# Reading a nanobody interface, swap by swap

The surface in question is a helix and its neighboring strand, edged by loops and part of another helix, on an IrrE N-terminal-like domain-containing protein. The binder covering it is a nanobody. All structures here are models, so every effect on binding is predicted rather than measured.

Target sequence: MDELITYLINWGFDHGFGVTFTDQLPTSLAGFSSQKDKAVWINTSWRNKPEYGFVVAHEMGHLIGGDEGINRYSSPSLSIKNEYAANVYGVKLIKNYASRQDIEINNRTAFCQTFGIPLVLADLI

Starting nanobody: QLQLVESGGGLVQAGGSMRLSCAASRNIANDLVGWHRQAPGKQRELVAKIFDERTLYADSVKGRFTISRDNTKNTVYLQMNSLKVEDTAVYYCAAFSIKALKEYWGQGTQVTVSS

Predicted structure:
Amino acid sequence: MDELITYLINWGFDHGFGVTFTDQLPTSLAGFSSQKDKAVWINTSWRNKPEYGFVVAHEMGHLIGGDEGINRYSSPSLSIKNEYAANVYGVKLIKNYASRQDIEINNRTAFCQTFGIPLVLADLI
Amino acid sequence: QLQLVESGGGLVQAGGSMRLSCAASRNIANDLVGWHRQAPGKQRELVAKIFDERTLYADSVKGRFTISRDNTKNTVYLQMNSLKVEDTAVYYCAAFSIKALKEYWGQGTQVTVSS
């Protein structure tokens, strides 16, 4: 969703976080973040295009959480503590966007489908 | 499709100024646009980004370089002041289209700063 990605890029600028898009990553890797560079990289060759808004939000979650080193997103996971925390924060950012647009959360599954959030994360809505 | 053409590069003495232009083949008001540079034997690095009314700069150019745009001309500029020999590089314009989820690059323009 163009407006969501726009919101997240601006949110990053407001927090001193760079967003860089690249086609130089394997198609199985959606993006990564680096605390050293205060930046996220988003793979424009990634195969799951509807989830790009969430990928940006998830990687911003790593930067806010202070996760050390290089943090890489290949697919959502609930089993790794740092990845779960990044998922929680990524959902929070998208919910904040929805609130600013006066979009009500009446159905968790529909919300996830609208904003490209993996359905395994619907309980976080 | 998006084509980007950089211009304005050349030779300049240290302490001098130069303005680069990046002309786009369509409106880029909603694109994430940036300037990158690559010196010989070095990795390409971000110089500046502009999106909406917000800008972001590399630490090495803060206070010396200014990114701006003119949406009526589909052009993004890089004003470079107080130039140093270490600013010598090929400068590239890049734009990311949120709509297409695709990044586009220009061919680059050489900037050479002589002492």

Numbering runs sequentially along each chain, not by an antibody scheme. Swaps fall in the nanobody's binding loops, CDR1 to CDR3, and target residues are labelled as such. Each round edits the current lead, the best design so far.

## Round 1: F51S+K99E

Q: The start has no reliable pose, so the contacts of F51 in CDR2 and K99 in CDR3 are unknown. Does binding survive F51S+K99E intact?

A: No, it is predicted to weaken, and the start remains the current lead. The variant also lacks a reliable pose; either the lost ring or the reversed charge could be responsible.

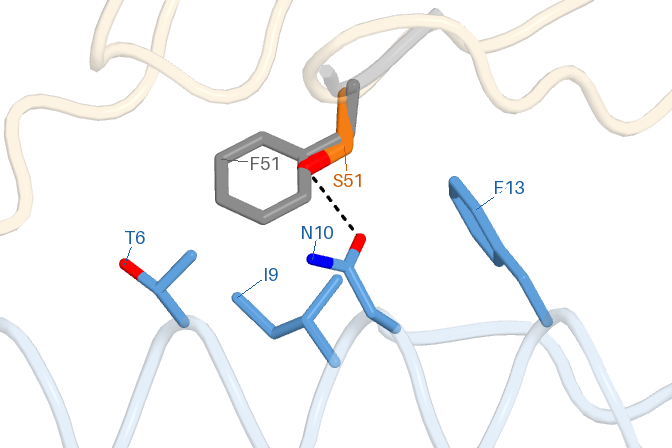
F51S is shown with the old side chain in gray, the new one in orange, and target T6, I9, N10 and F13 in blue. Only one of the repeated predictions is pictured each time, with dashes for its possible hydrogen bonds; a bond that most other predictions lack is treated as absent in the text.

## Round 2: F96I+E103W

Q: F96I+E103W trades a ring for a branched chain and an acid for a bulky aromatic, both at CDR3 positions with unknown partners. Is it likely to harm binding?

A: Yes, the prediction is that it does. The pose stays uncertain, and neither swap is kept.

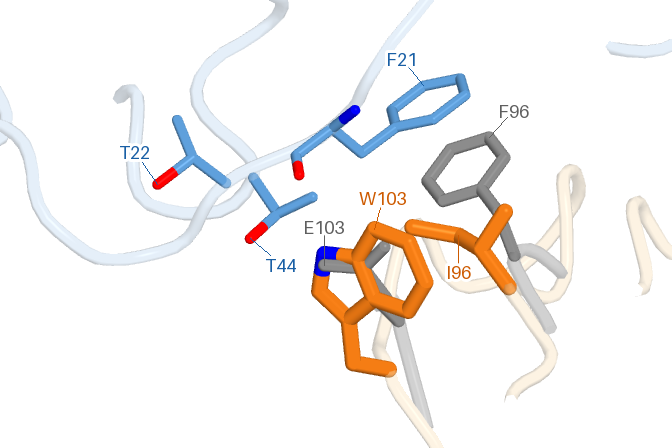
F96I+E103W is shown with target F21, T22 and T44.

## Round 3: R54A+I98T

Q: Would R54A+I98T, removing a positive charge from CDR2 and making CDR3 more polar, disrupt binding?

A: Yes, modelled binding suffers, and the pair is dropped. There are no dependable contacts to explain why.

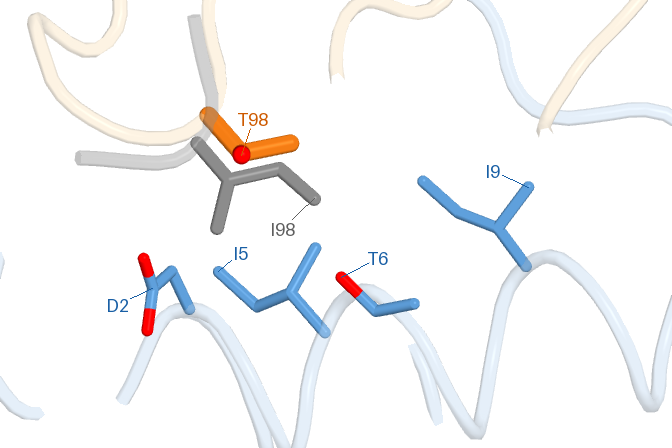
I98T is shown with target D2, I5, T6 and I9.

## Round 4: D52T+I98W

Q: D52T+I98W removes a CDR2 acid and enlarges a hydrophobic CDR3 residue. Is it an improvement or a regression over the current lead?

A: A predicted regression, so the start stays. Tryptophan may be too bulky, but the swaps cannot be judged separately.

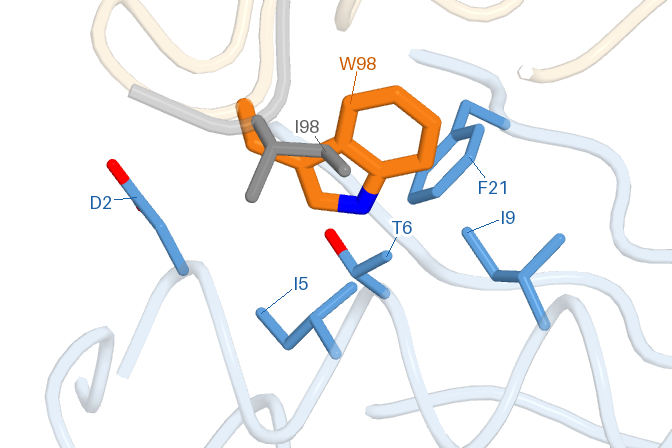
I98W is shown with target D2, I5, T6, I9 and F21.

## Round 5: R54N+F96N

Q: What's the binding verdict on R54N+F96N, which puts small polar amides in CDR2 and CDR3?

A: Unfavorable: weaker predicted binding. A charge and a ring disappear together, and either loss might matter. Both swaps are discarded.

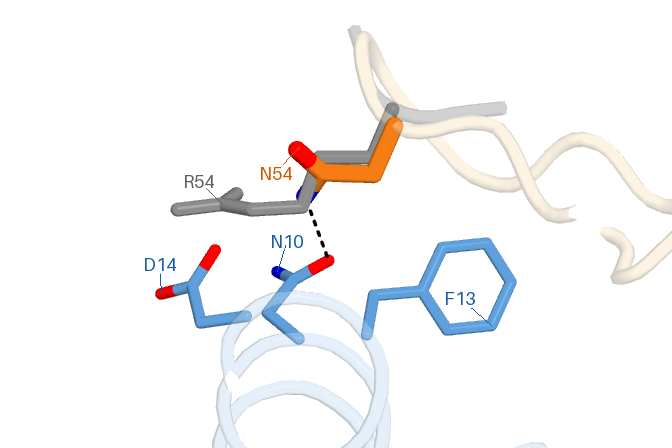
R54N is shown with target N10, F13 and D14.

## Round 6: R54L

Q: Does binding survive R54L intact, with hydrophobic leucine replacing the CDR2 arginine?

A: No, computed binding weakens, so R54 stays. This lone swap suggests that arginine offers something a greasy chain does not, though no trustworthy pose shows what.

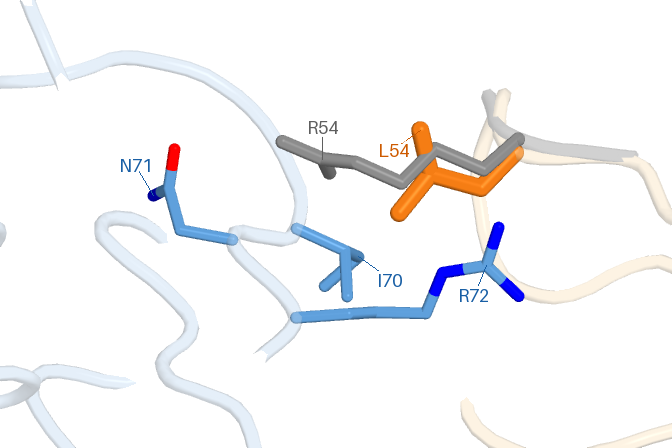
R54L is shown with target I70, N71 and R72, with the old binder laid onto the new pose.

## Round 7: R54W+L101F

Q: Is R54W+L101F, which adds aromatic rings to CDR2 and CDR3, likely to be harmful?

A: Yes, it is expected to hurt binding and is set aside. The extra aromatic surface does not settle the pose.

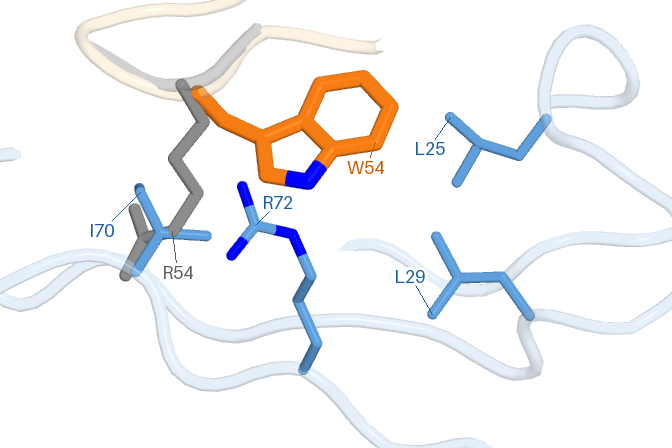
R54W is shown with target L25, L29, I70 and R72, with the old binder overlaid on the new pose.

## Round 8: D52Q+R54Y

Q: Would D52Q+R54Y, exchanging two CDR2 charges for neutral side chains that can hydrogen-bond, disrupt binding?

A: Yes, binding is predicted to decline, and the current lead holds. The placement is too uncertain to supply a reason.

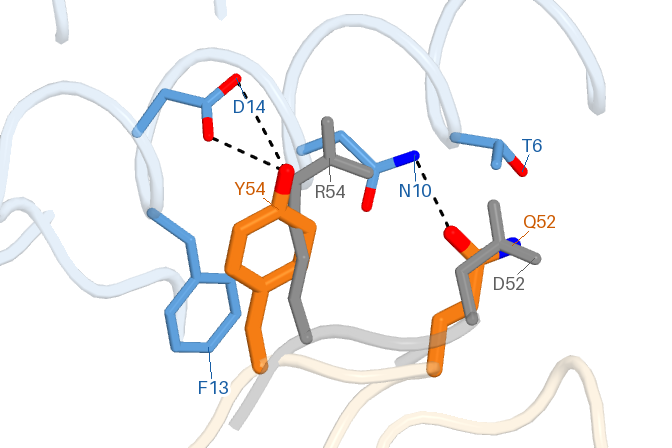
D52Q+R54Y is shown with target T6, N10, F13 and D14.

## Round 9: R54T

Q: R54T puts a short, polar side chain in place of the CDR2 arginine. Is that an improvement or a regression?

A: A computed regression, so it is not kept. As with leucine, lost reach or lost charge is a plausible cause.

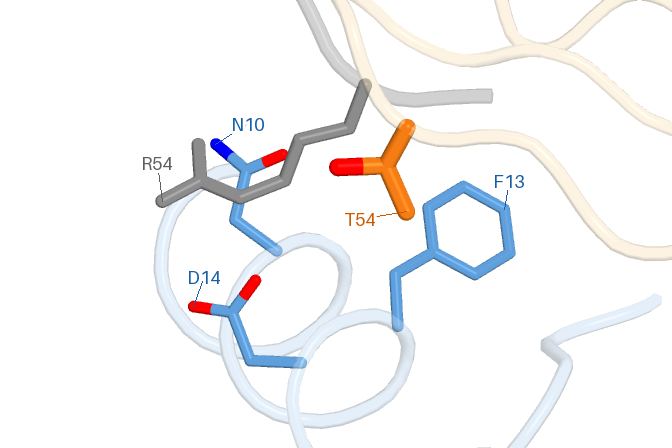
R54T is shown with target N10, F13 and D14.

## Round 10: R54Y+L101Q

Q: What's the verdict on R54Y+L101Q, pairing a CDR2 tyrosine with a polar replacement for a CDR3 leucine?

A: Unfavorable: modelled binding is weaker, and the start stays. No reliable contacts divide the blame.

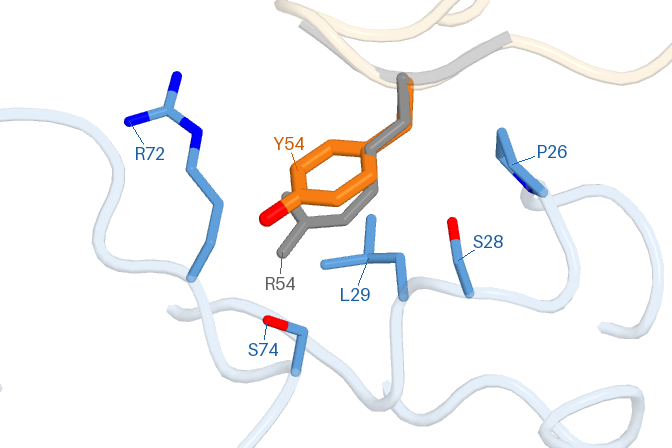
R54Y is shown with target P26, S28, L29, R72 and S74, with the old binder superimposed on the new pose.

## Round 11: F96H

Q: Does binding survive F96H intact, with a smaller, more polar ring in CDR3?

A: No, it weakens in the prediction, and F96 stays. The position may prefer a nonpolar side chain, although the pose remains unresolved.

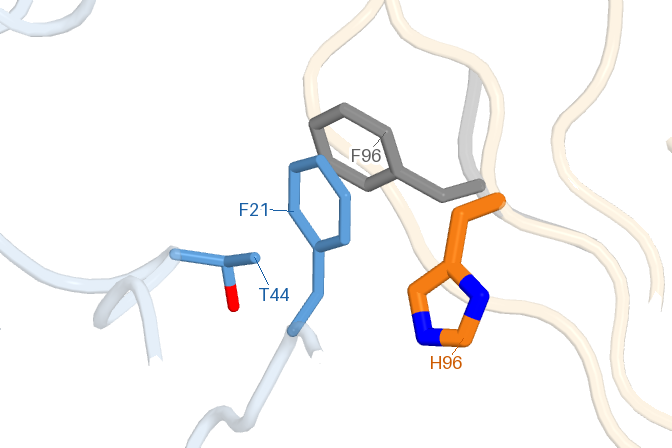
F96H is shown with target F21 and T44.

## Round 12: R54V

Q: Is R54V, placing a compact hydrophobic residue in CDR2, likely to harm binding?

A: Yes, harm is predicted, and the swap is dropped. Valine, threonine and leucine each fall short of arginine, consistent with a need for length or positive charge.

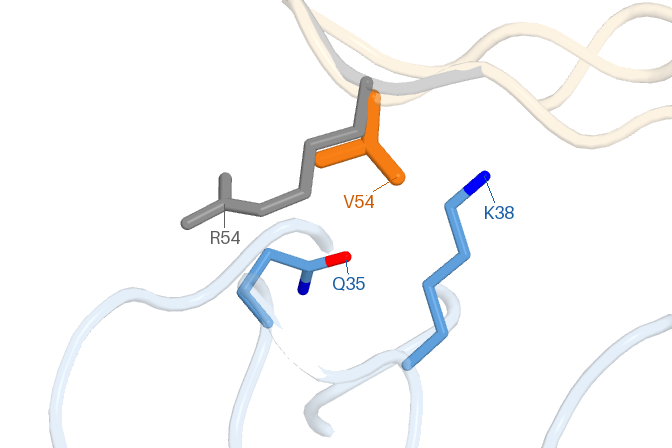
R54V is shown with target Q35 and K38, with the old binder laid onto the new pose.

## Round 13: F51L+F96V

Q: Would F51L+F96V, replacing rings in CDR2 and CDR3 with smaller hydrophobic side chains, disrupt binding?

A: No, it enhances predicted binding and becomes the current lead. The model now places the nanobody confidently: L51 rests against target T6, I9, N10 and F13 on the helix, while V96 meets target F21 on the strand. Leucine may fit the helix better than phenylalanine while keeping nonpolar surface that serine lacks, but neither swap is tested alone.

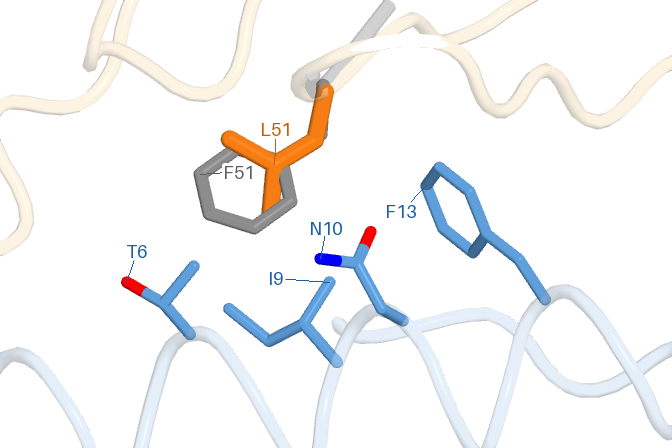
F51L is shown with target T6, I9, N10 and F13.

## Round 14: L32F+R54E

Q: L32 in CDR1 touches target I9 and F21. R54 lies along target N10, F13 and D14, forming a salt bridge with that aspartate. Is L32F+R54E an improvement or a regression?

A: A large predicted regression, with no reliable pose left, so the current lead stands. Glutamate probably repels target D14, and a missing salt bridge would also fit the earlier R54 replacements. Phenylalanine at 32 may add crowding; the two effects are not separated.

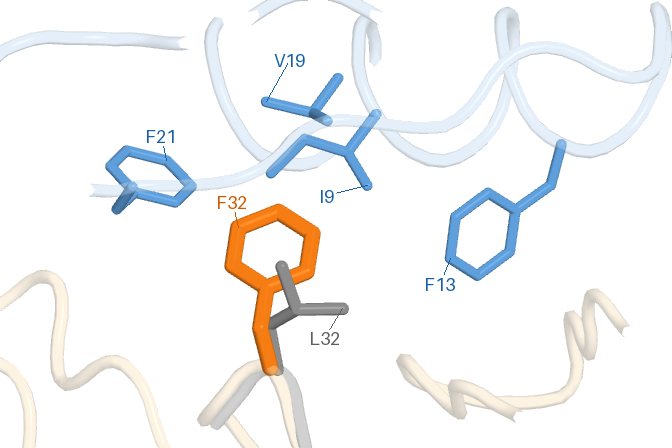
L32F is shown with target I9, F13, V19 and F21, with the variant laid onto the earlier design's pose.

## Round 15: D52R

Q: D52 in CDR2 hydrogen-bonds to target N10. What's the binding verdict on D52R?

A: Favorable: stronger predicted binding, making this the current lead. R52 gives up that hydrogen bond, forms a salt bridge with target E3 and leans on target T6. Nanobody L32 and K49 also gain contact with target F13. Arginine's reach and charge probably suit this acidic end of the helix; the threonine and glutamine tried in earlier pairs could not form such a bridge.

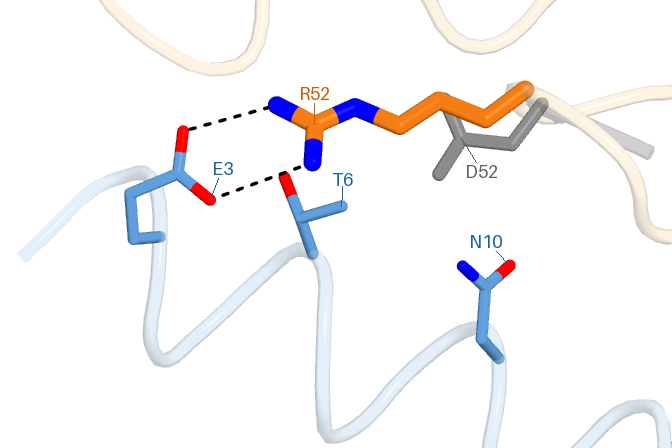
D52R is shown with target E3, T6 and N10.

## Round 16: V96F+E103N

Q: In CDR3, V96 sits against target F21, which E103 only grazes. Does binding survive V96F+E103N intact?

A: Yes, and it is predicted to improve, so both swaps join the current lead. The restored F96 touches target F21 and T44, while N103 hydrogen-bonds to the backbone of target F21. Broader packing, the new bond or both could account for the gain. Valine at 96 is evidently not required for a well-defined pose here.

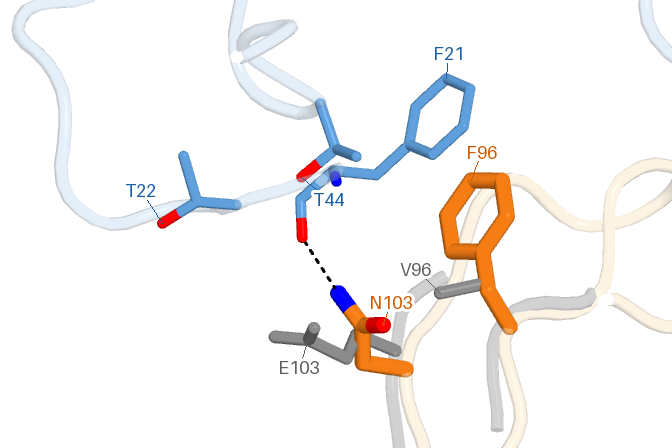
V96F+E103N is shown with target F21, T22 and T44.

## Round 17: D31F

Q: D31 in CDR1 makes no consistent contact with the target. Is D31F likely to be harmful to binding?

A: No, it is predicted to be about neutral, and the current lead keeps D31. F31 finds no lasting partner either, which probably explains the indifference. Nanobody I98 gains contact with target I9, without an evident benefit.

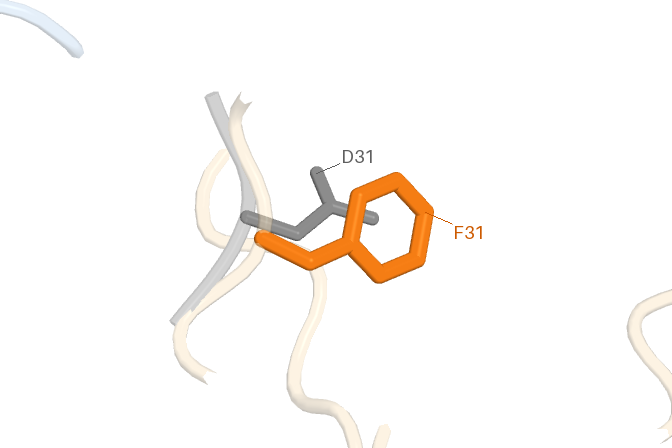
D31F is shown with no target residue close enough to draw.

## The best design

The round 16 variant finishes on top, differing from the start by F51L+D52R+E103N. Its predicted binding is far better than the start's, and its interface is modelled with confidence.

Final nanobody: QLQLVESGGGLVQAGGSMRLSCAASRNIANDLVGWHRQAPGKQRELVAKILRERTLYADSVKGRFTISRDNTKNTVYLQMNSLKVEDTAVYYCAAFSIKALKNYWGQGTQVTVSS

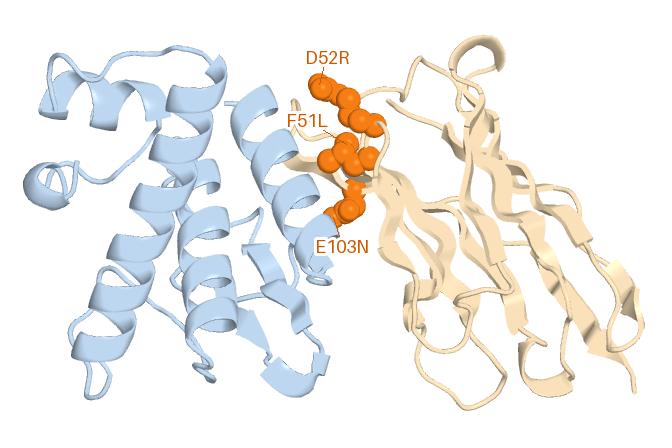
The final complex is shown with the target in pale blue, the nanobody in pale orange, and the side chains that differ from the start as orange spheres.

## What this target wants from a binder

The predictions favor medium-sized hydrophobic side chains against the helix. Nanobody L51 covers target T6, I9 and N10, L32 spans target I9, F13 and F21, and I98 meets target D2, I5 and T6. Further out, L56 touches target F13 and G16, and L101 rests on target Y52.

They also favor long, positive side chains facing the helix's acids: R52 for target E3 and R54 for target D14. Single swaps support both choices.

Along the strand, the preferred model combines packing with backbone hydrogen bonds. Nonpolar F96 lies against target F21, N103 bonds to that residue's backbone, and K49 bonds to the backbone of target V19.

The predictions argue against replacing R54 with a neutral or acidic residue, or making position 96 polar. Serine at 51, a ring at 32 and replacements at 98 or 101 also look risky, though that evidence comes only from paired swaps. Adding a ring at 31, where it finds no partner, brings no expected gain.